# A helical minibinder against a Streptomyces 2OG-Fe(II) oxygenase

The surface covered by this binder ran from the target's N-terminal helix across a patchwork of loops and short strands to its C-terminal tail, mixing exposed hydrophobic side chains with charged ones. The target was a 2OG-Fe(II) oxygenase from Streptomyces, and the binder was an 81-residue protein with three helices.

Target sequence: MGQAARKRLAELLEDAERAGDFSTRAEIPAHALRIGVDGVGELPLPLRAPVAKKLIAQARQARFGRGEETLSDTGVRDTWEITPDRITLSGPDWDRALGDVLDGVRHALGLPPTTALRAEPHALLVYGKGQFFLPHQDSEKDDSMVGTLVVSLPSHHGGGELVIEHAGRSVTHRASRHQLTFVAFYADCRHEVRPVTSGYRVTLTMNLLAERVRPTGEDAGARSPTWPTA

Starting binder: MKKKEKEKEETAKKIKEIILDAVIIFYNHYKFEIVKKLDEKFIDELLEFIEKMFEKYKNSPNLEKLVAKEFKKFMKKIKKK

Predicted starting complex, target first:
């Protein structure tokens, strides 16, 4: 491998260093998603307190990982959790809307155009007054995982800010009372949910998986730069 | 005979391009955590990594996932320094 390969690799790494940020936020209309939960039914959006209470009645106390252990300690994490097998995501526009959001996320996080992002549901979380999650870093659950996507369902609440921290920088994200809010960030970011001061904060957390876009056509060669040889 | 050599070289280039794409995608996972100078030593180590992935996984149907897994290990070693 000669100096041409070194130069190309250096250029790609420099482009990656200049591209994107460690987190990004987007909003779309709430009607793009129909979300159902076993034992509750379809959730009206914006979420109201009686429905949030029904979700809590179907939920369990969320746990957290420490090393190889899974623990329950409300001093570290105080949140109600519903597992993804009990959640149905649908709607005539959901797949398209999510795809558009993920393409925007790819660009905003600085991932190259050869990246296909996929979002995999992990949990539906409910925070009531006083509930929180202390600063932490998510465990990587798949070799293809690059980050986390938090989908905030519109609801009336105070507090509950998502604070994301990386490399000495910090950003604070707040949910919308009216729209679906998407916040994406790299898996190695530390983050917290500040205490909810009123109402209910309800989020769908998803794992962001990255794969290379594979050519599907027989004539897709024009974009394929050759690997330099000596 | 020379046609087969050109075809092997073109196939190898395509496979290495796939490896490179995976490396760049997952490099983005670490770029903000480590303030690191892109120096000749790092470039050399990464070029060597790419060659190792090619030799080890060139015939694997799971090339991209295996490269991603190996690259995360590689970057964690670099982070410790």
């Amino acid at each position: 491998m000669g100096q041409a390969a070194r130069k190309r690799l250096a250029e790609l790494l420099e482009d990656a260093e200049r591209a994107g940020d460690f987190s990004t936020r987007a909003e779309i209309p709430a009607h793009a998603l129909r979300i159902g939960v076993d034992g509750v039914g379809e959730l009206p959006l914006p979420l109201r307190a009686p429905v949030a209470k029904k979700l809590i009645a179907q939920a369990r106390q969320a746990r957290f990982g420490r090393g190889e252990e899974t623990l329950s300690d409300t001093g570290v994490r105080d949140t109600w959790e519903i597992t993804p097998d009990r959640i149905t995501l649908s709607g005539p526009d959901w797949d398209r809307a999510l795809g558009d959001v993920l393409d925007g996320v790819r660009h905003a996080l600085g991932l190259p155009p050869t990246t296909a992002l996929r979002a995999e549901p992990h949990a539906l979380l409910v925070y009531g007054k006083g509930q929180f999650f202390l600063p932490h870093q998510d465990s990587e659950k798949d070799d293809s995982m690059v980050g986390t996507l938090v989908v905030s369902l519109p609801s009336h609440h105070g507090g509950g800010e998502l604070v994301i921290e990386h490399a000495g920088r910090s950003v604070t994200h707040r949910a919308s009372r009216h729209q679906l809010t998407f916040v994406a960030f790299y898996a190695d970011c530390r983050h917290e949910v500040r205490p909810v001061t009123s109402g209910y904060r309800v989020t769908l957390t998803m794992n962001l998986l990255a794969e290379r876009v594979r050519p599907t056509g027989e004539d897709a060669g024009a974009r394929s730069p050759t690997w330099p040889t000596a | 005979m020379k046609k087969k050599e050109k075809e092997k070289e073109e196939t190898a280039k395509k496979i290495k391009e796939i490896i490179l794409d995976a490396v760049i995608i997952f490099y983005n996972h670490y770029k903000f955590e480590i303030v690191k100078k892109l120096d000749e030593k790092f470039i050399d180590e990464l070029l060597e990594f790419i060659e190792k992935m090619f030799e080890k996984y060139k015939n694997s149907p799971n090339l991209e996932k295996l490269v991603a897994k190996e690259f995360k290990k590689f970057m964690k070693k670099i982070k410790k320094k």

All structures and outcomes here came from computation, and no affinity was measured. Each design was made from the best one so far, the incumbent, and compared with it.

## The end of helix 1 and the face of helix 2

The first design combined K31Y and E33T. The binder's Lys31 had hydrogen-bonded to the backbone of target Ala16 and Ala19, while its Glu33 lay against target His166, close to the like charge of Asp188. Following these edits, predicted binding was reduced. Thr33 hydrogen-bonded to His166 and Asp188, but Tyr31 only rested on target Glu17. Losing the lysine's backbone bonds may have outweighed the gains, although the edits were not separated.

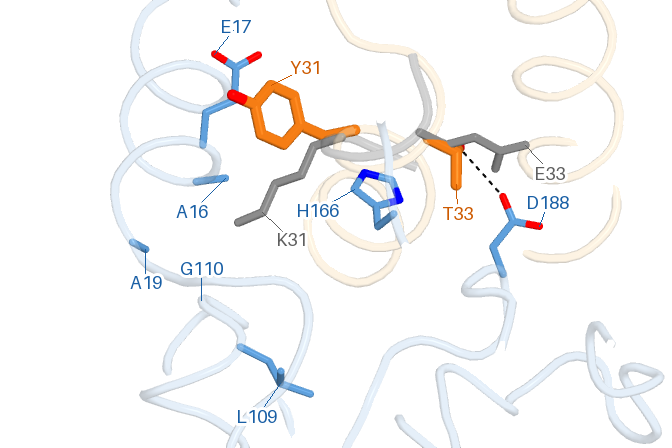
K31Y and E33T near target Ala16, Glu17, Ala19, His166 and Asp188, with old side chains gray, new ones orange and target residues blue. Only one of the repeated predictions is pictured each time, with dashes for its possible hydrogen bonds; the discussion ignores those that don't recur across predictions.

N28D and L46R changed the binder's Asn28, which touched target Leu111 and Tyr186, and its Leu46, which sat on target Leu9 and Leu13. Computed affinity was far lower than the incumbent's. The variant had no reliable placement on the target. Both edits brought charge to largely nonpolar surroundings, so either could have been responsible.

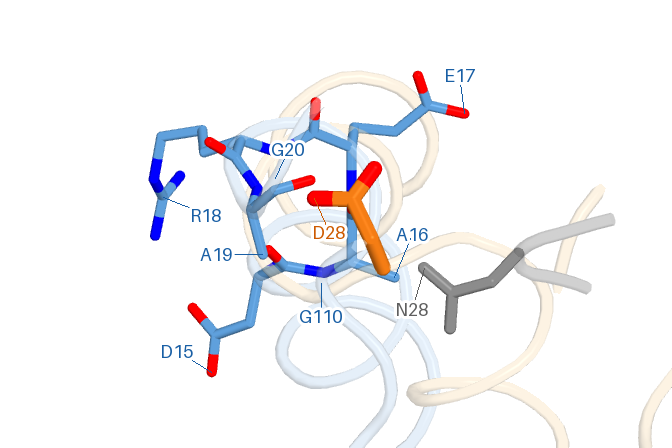
N28D laid onto the incumbent's pose, near target Ala16, Glu17 and Gly110.

Consider K16W with L46Y. The binder's Lys16 had leaned on Trp227 in the target's tail, and Leu46 on the same two leucines as before. The pair badly hurt predicted binding, leaving no dependable pose. The larger rings may have crowded the interface, but the effect could not be assigned to either.

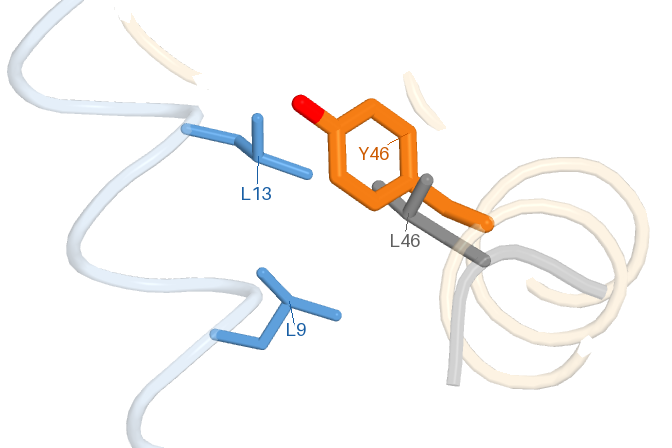
L46Y beside target Leu9 and Leu13.

F32R replaced a binder ring that nestled among target Asp21, Phe22, His166 and Tyr186. Introduced alone, it compromised the modelled affinity. Arg32 kept His166 and hydrogen-bonded to the backbone of Gly20, but lost the other ring contacts and came near the target's positive Arg169. This aromatic pocket probably suited a flat, nonpolar partner better.

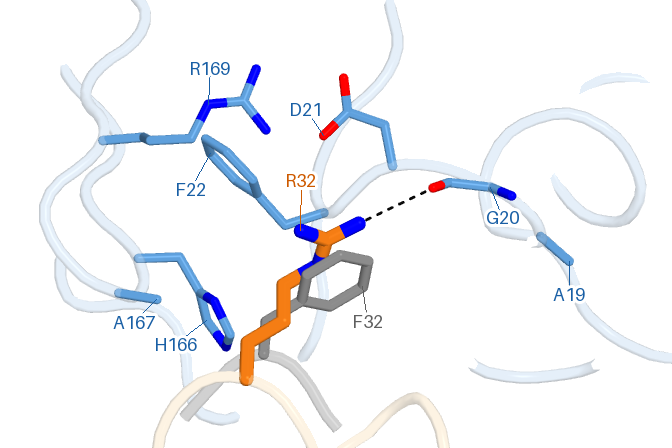
F32R among target Gly20, Phe22, His166 and Arg169.

F32Q put a neutral amide in place of that same pocket-filling ring. Predicted affinity decreased sharply relative to the incumbent, and no convincing pose emerged. Since glutamine carries no charge, the likely problem shared by both substitutions was the loss of aromatic packing.

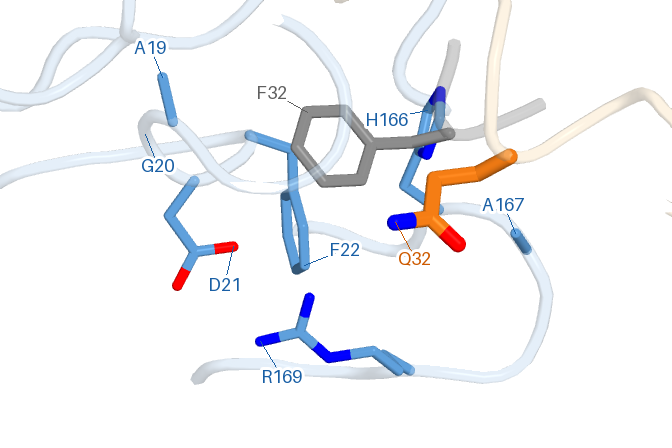
F32Q among target Asp21, Phe22 and His166.

## The middle of helix 1

Y27H altered the binder's Tyr27, which covered target Leu13, Ala16 and Glu17 and hydrogen-bonded to the glutamate. The computed verdict was a severely impaired binder. The model could not place it with confidence. A smaller, more polar ring may have covered the target helix less well.

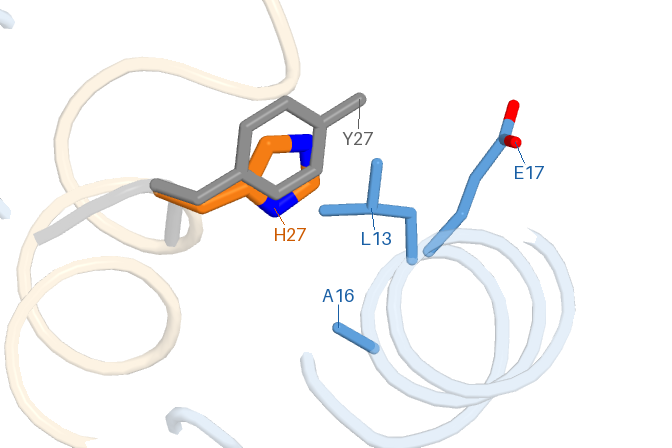
Y27H beside target Leu13, Ala16 and Glu17.

I25V and I43V each removed one carbon. The binder's Ile25 had touched target Pro112 and Thr115, and its Ile43 had touched Arg6 and Ala10. After these edits, predicted binding was reduced. Val25 no longer reached Thr115, while Val43 kept its neighbours and added Leu9. Looser packing at position 25 was one possible cause, though it was not isolated.

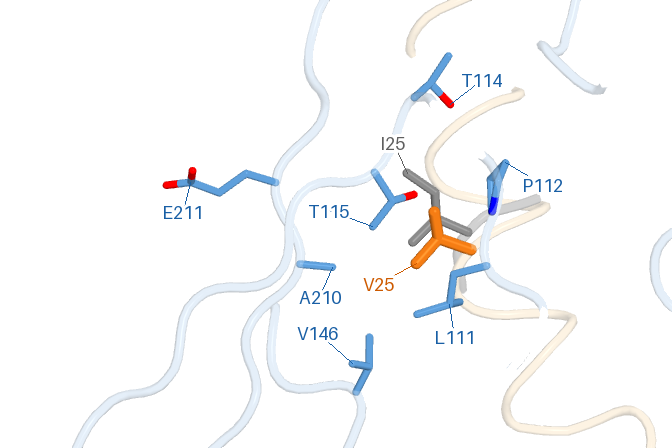
I25V near target Leu111, Pro112 and Thr115.

Y27F kept the ring that lay on target Leu13 and Ala16 but removed the hydroxyl available to target Glu17. Expected affinity was much lower than the incumbent's, with no trustworthy pose. The hydrogen bond may have helped settle this version of the binder, but there was no reliable structure to confirm that.

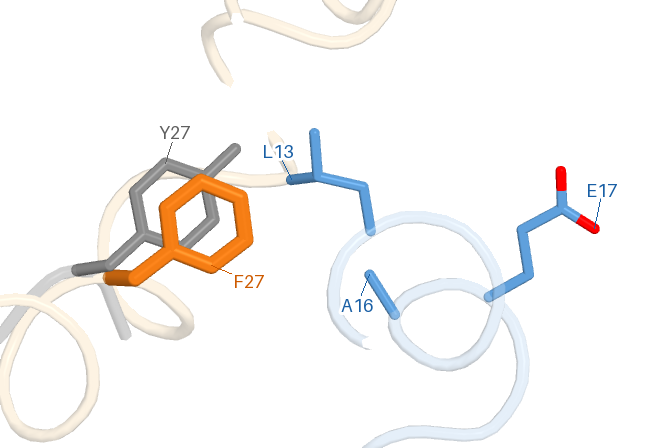
Y27F beside target Leu13, Ala16 and Glu17.

## Around the target's C-terminal stretch and N-terminal helix

Next came K14E, at a binder lysine with no consistent target contact. It helped predicted binding, and this design became the incumbent. Glu14 only grazed target Arg214, and the binder's Lys13 now lay against Thr229. Swapping positive for negative charge near an arginine plausibly improved the electrostatics, even without a salt bridge.

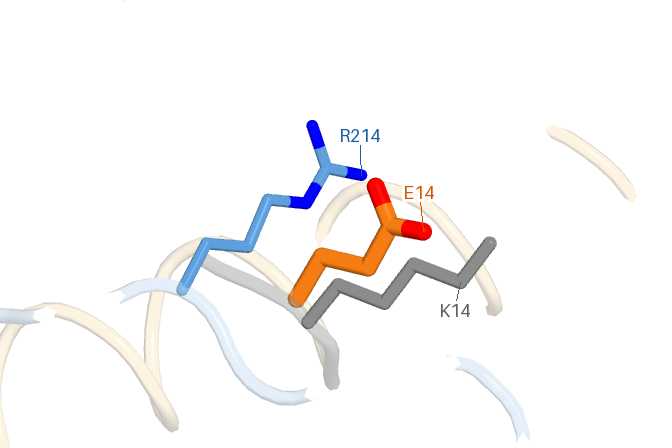
K14E near target Arg214.

A68Y enlarged an alanine in the binder's helix 3 that had just brushed target Asp143. In this binder, it left the modelled affinity heavily compromised. Tyr68 reached target Ser144 and Glu211 and hydrogen-bonded to the backbone of Arg212, but the salt bridge from binder Glu17 to target Arg8 disappeared. The ring may have acted as a wedge, shifting the binder even as it added contacts.

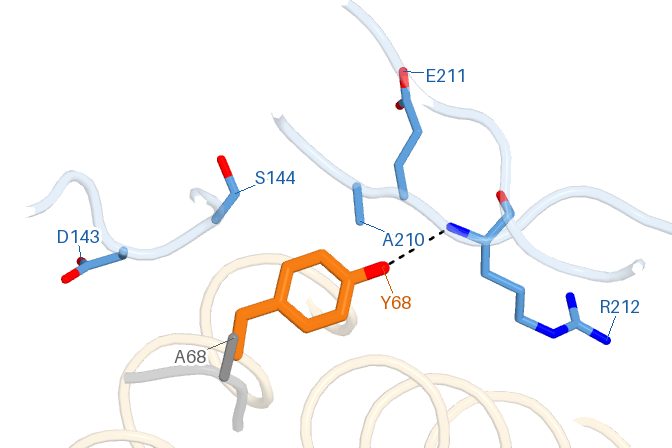
A68Y among target Asp143, Ser144, Glu211 and Arg212.

K13G and E64D shortened the binder's Lys13, which rested on target Thr229, and its Glu64, which rested on Arg212. Predicted affinity roughly matched the incumbent's, so neither edit was kept. Gly13 merely skimmed the tail and Asp64 scarcely reached Arg212, suggesting that the original contacts contributed little.

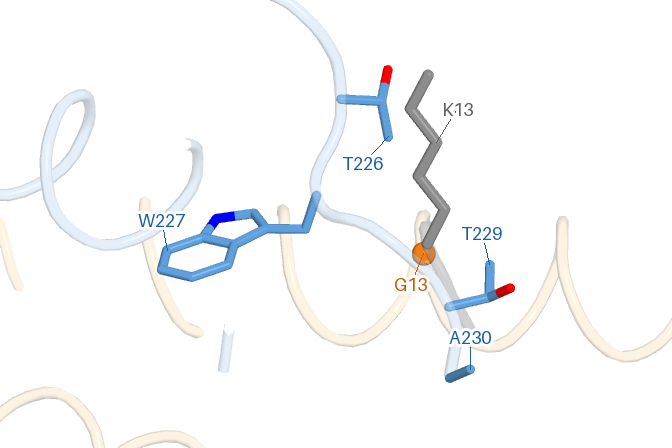
K13G near target Thr226, Trp227 and Thr229.

I43V was then tried alone, at a binder isoleucine that in this incumbent touched target Ala10. The prediction was a greatly impaired binder. Yet Val43 contacted target Arg6, Leu9 and Ala10, and the binder's Glu40 gained a backbone hydrogen bond with Arg6. The contacts did not explain the drop.

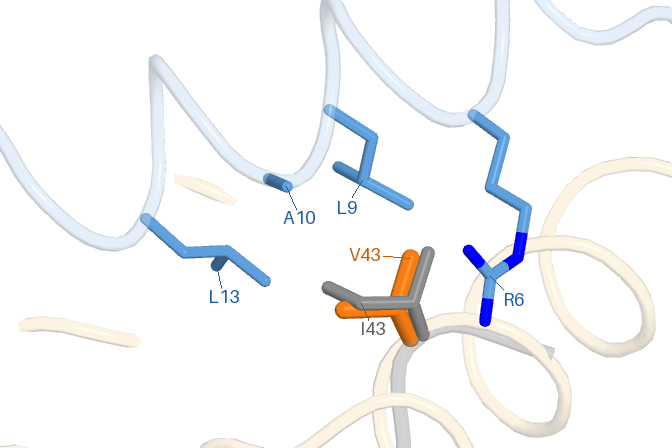
I43V beside target Arg6, Leu9, Ala10 and Leu13.

I24L moved the branch point of the binder's Ile24, which sat on target Leu12 and Leu13. Following this edit, computed binding was reduced. Leu24 kept Leu12 but traded Leu13 for Pro225 in the tail, and the salt bridge from binder Glu17 to target Arg8 was lost. Isoleucine's shape apparently fitted the target helix better.

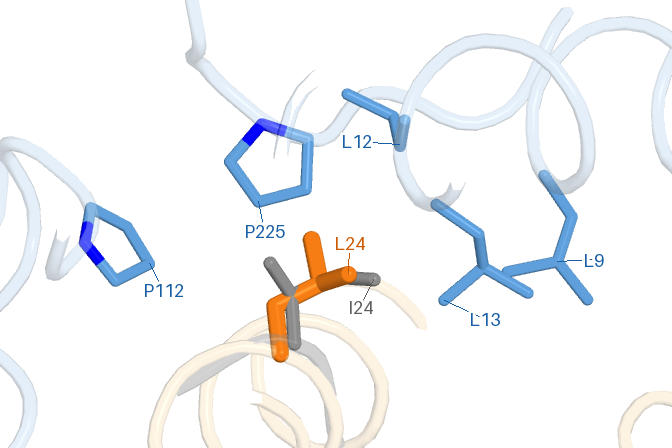
I24L among target Leu12, Leu13 and Pro225.

## The patch around target Val146

F26M came with K79G. The binder's Phe26 had covered target Ser144, Val146 and Ala210, whereas its Lys79 had no lasting contact. Predicted affinity was far below the incumbent's. Neither new residue held on to the target, and the binder's Phe32 lost target Tyr186. The missing ring was an obvious suspect, although glycine could also have loosened helix 3.

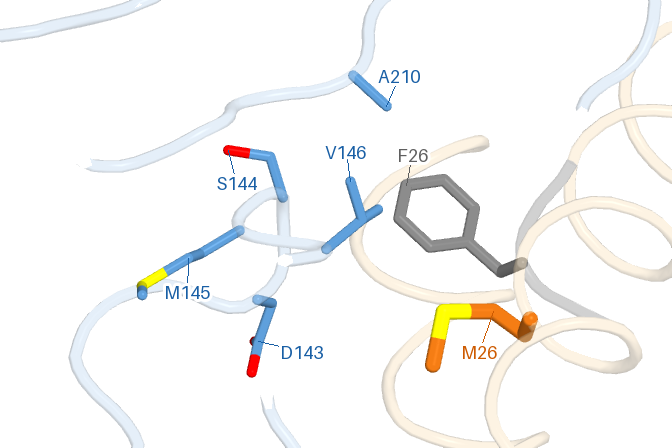
F26M near target Ser144, Val146 and Ala210.

Now take H29M with K76R. The binder's His29 had touched target Val146, Ala187 and Asp188, and its Lys76 had no regular partner. Together they helped predicted binding, and both joined K14E in the new incumbent. Met29 lay on target Val146 and Tyr186, Arg76 lightly touched Glu140, and the binder's Lys79 formed a salt bridge with Asp188. Methionine may have suited the nonpolar patch better, but neither edit could be credited alone.

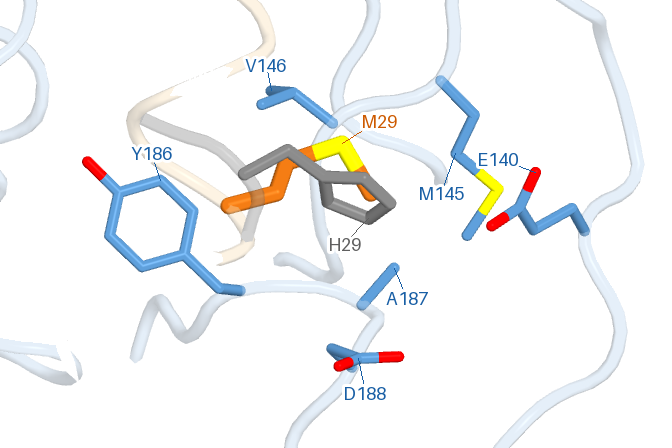
H29M among target Val146, Tyr186, Ala187 and Asp188.

## The two flanks of the interface

K13Q was paired with I43V. The binder's Lys13 had lain on target Trp227 and Thr229, and its Ile43 on Ala10. With both introduced, modelled affinity was about conserved, and the incumbent stayed. Gln13 touched Thr226 and Trp227 and hydrogen-bonded to the tryptophan's backbone, while Val43 again met Arg6, Leu9 and Ala10. Valine's earlier cost therefore seemed to depend on the surrounding sequence, or was offset here by the glutamine.

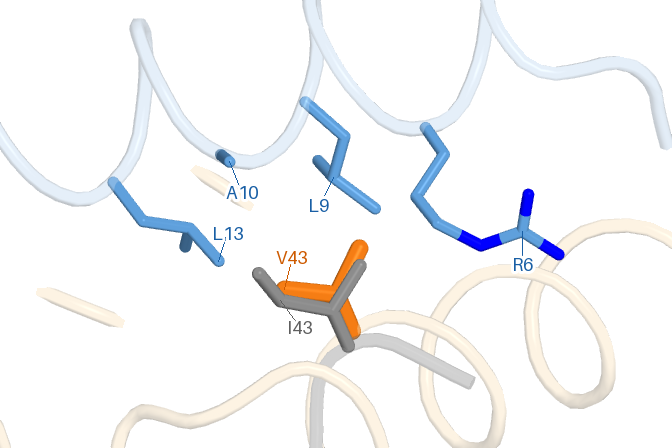
I43V against target Arg6, Leu9, Ala10 and Leu13.

D21H and E40D changed the binder's Asp21, which touched target Thr114 and formed a salt bridge with Arg212, and its Glu40, which only just reached Arg6. Predicted affinity roughly matched the incumbent's, and the edits were not carried forward. His21 gave up the salt bridge but hydrogen-bonded to Thr114 and touched Pro225. New salt bridges joined binder Asp40 to target Arg6 and binder Glu14 to target Arg214, so gains and losses may have cancelled.

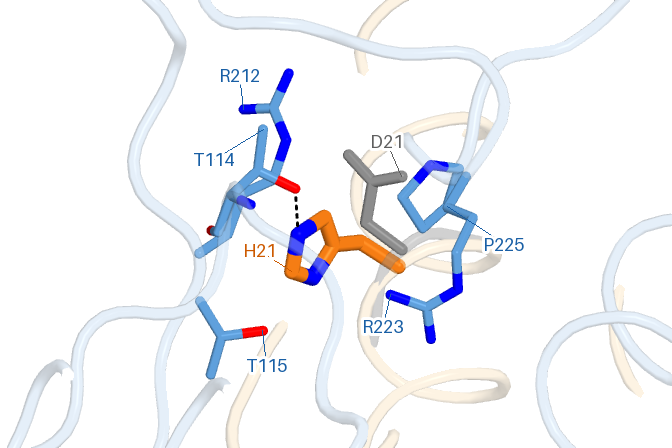
D21H near target Thr114, Arg212 and Pro225.

Y27F returned, accompanied by E40D. The binder's Tyr27 still covered target Leu13 and Ala16 and bonded to Glu17, and its Glu40 still grazed Arg6. The computed verdict was a roughly equivalent binder, leaving the incumbent in place. Phe27 stayed on Leu13 and Ala16 but lost Glu17, while Asp40 again paired with Arg6. The hydroxyl was thus dispensable here, perhaps because that salt bridge or the edits already adopted compensated.

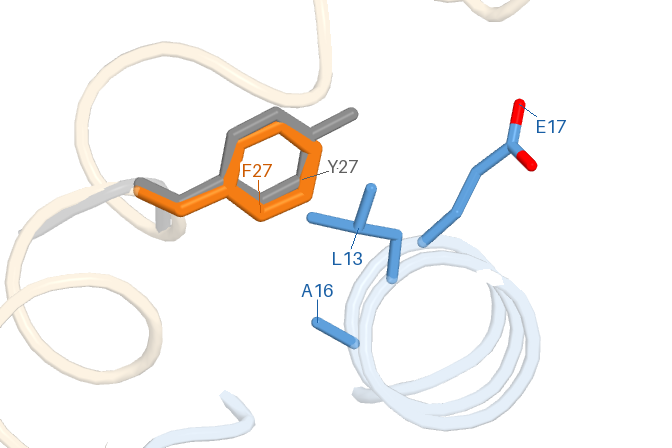
Y27F against target Leu13, Ala16 and Glu17.

## What the target wanted

The best design carried K14E, H29M and K76R. It was predicted to bind far better than the start, with a confidently modelled interface.

Final binder: MKKKEKEKEETAKEIKEIILDAVIIFYNMYKFEIVKKLDEKFIDELLEFIEKMFEKYKNSPNLEKLVAKEFKKFMRKIKKK

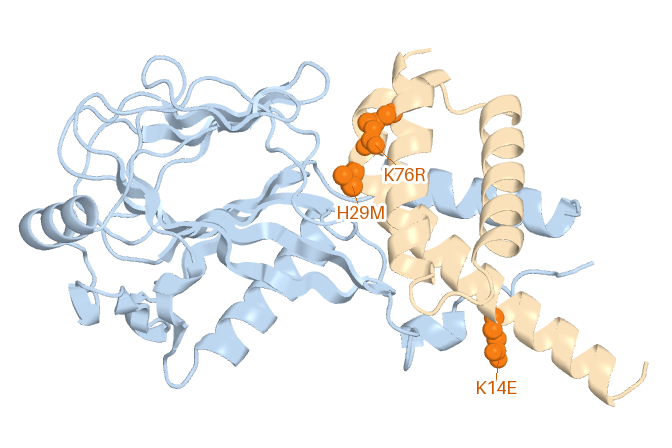
The whole final complex, with the target pale blue, the binder pale orange and side chains that differ from the start as orange spheres.

The predictions favored a nonpolar core carried mainly by the binder's helix 1. The clearest preferences were phenylalanine at 32, against target Phe22, His166 and Tyr186, and isoleucine at 24, against target Leu12 and Leu13. Tyrosine was the safest choice at 27, with phenylalanine tolerated in just one setting. Paired edits gave less direct support to keeping the binder's Ile25, Phe26, Asn28, Lys31 and Leu46, and to adopting Met29 with Arg76.

Around that core, the predictions favored complementary charge, most directly a glutamate at binder position 14 near target Arg214. The best design also paired its Glu17, Asp21 and Asp44 with target arginines, and its Lys65, Lys72 and Lys79 with target acids, though most of these pairings were not tested. Binder positions 13, 21, 40 and 64 tolerated the combinations tried.

The predictions argued against polar replacements at 32, histidine at 27, a bulky ring at 68 and probably charge or extra bulk at 46. Valine at 43 was a risk that never came with a gain. Added contacts were a poor guide by themselves, and the favored edits changed the edges while leaving the core largely intact.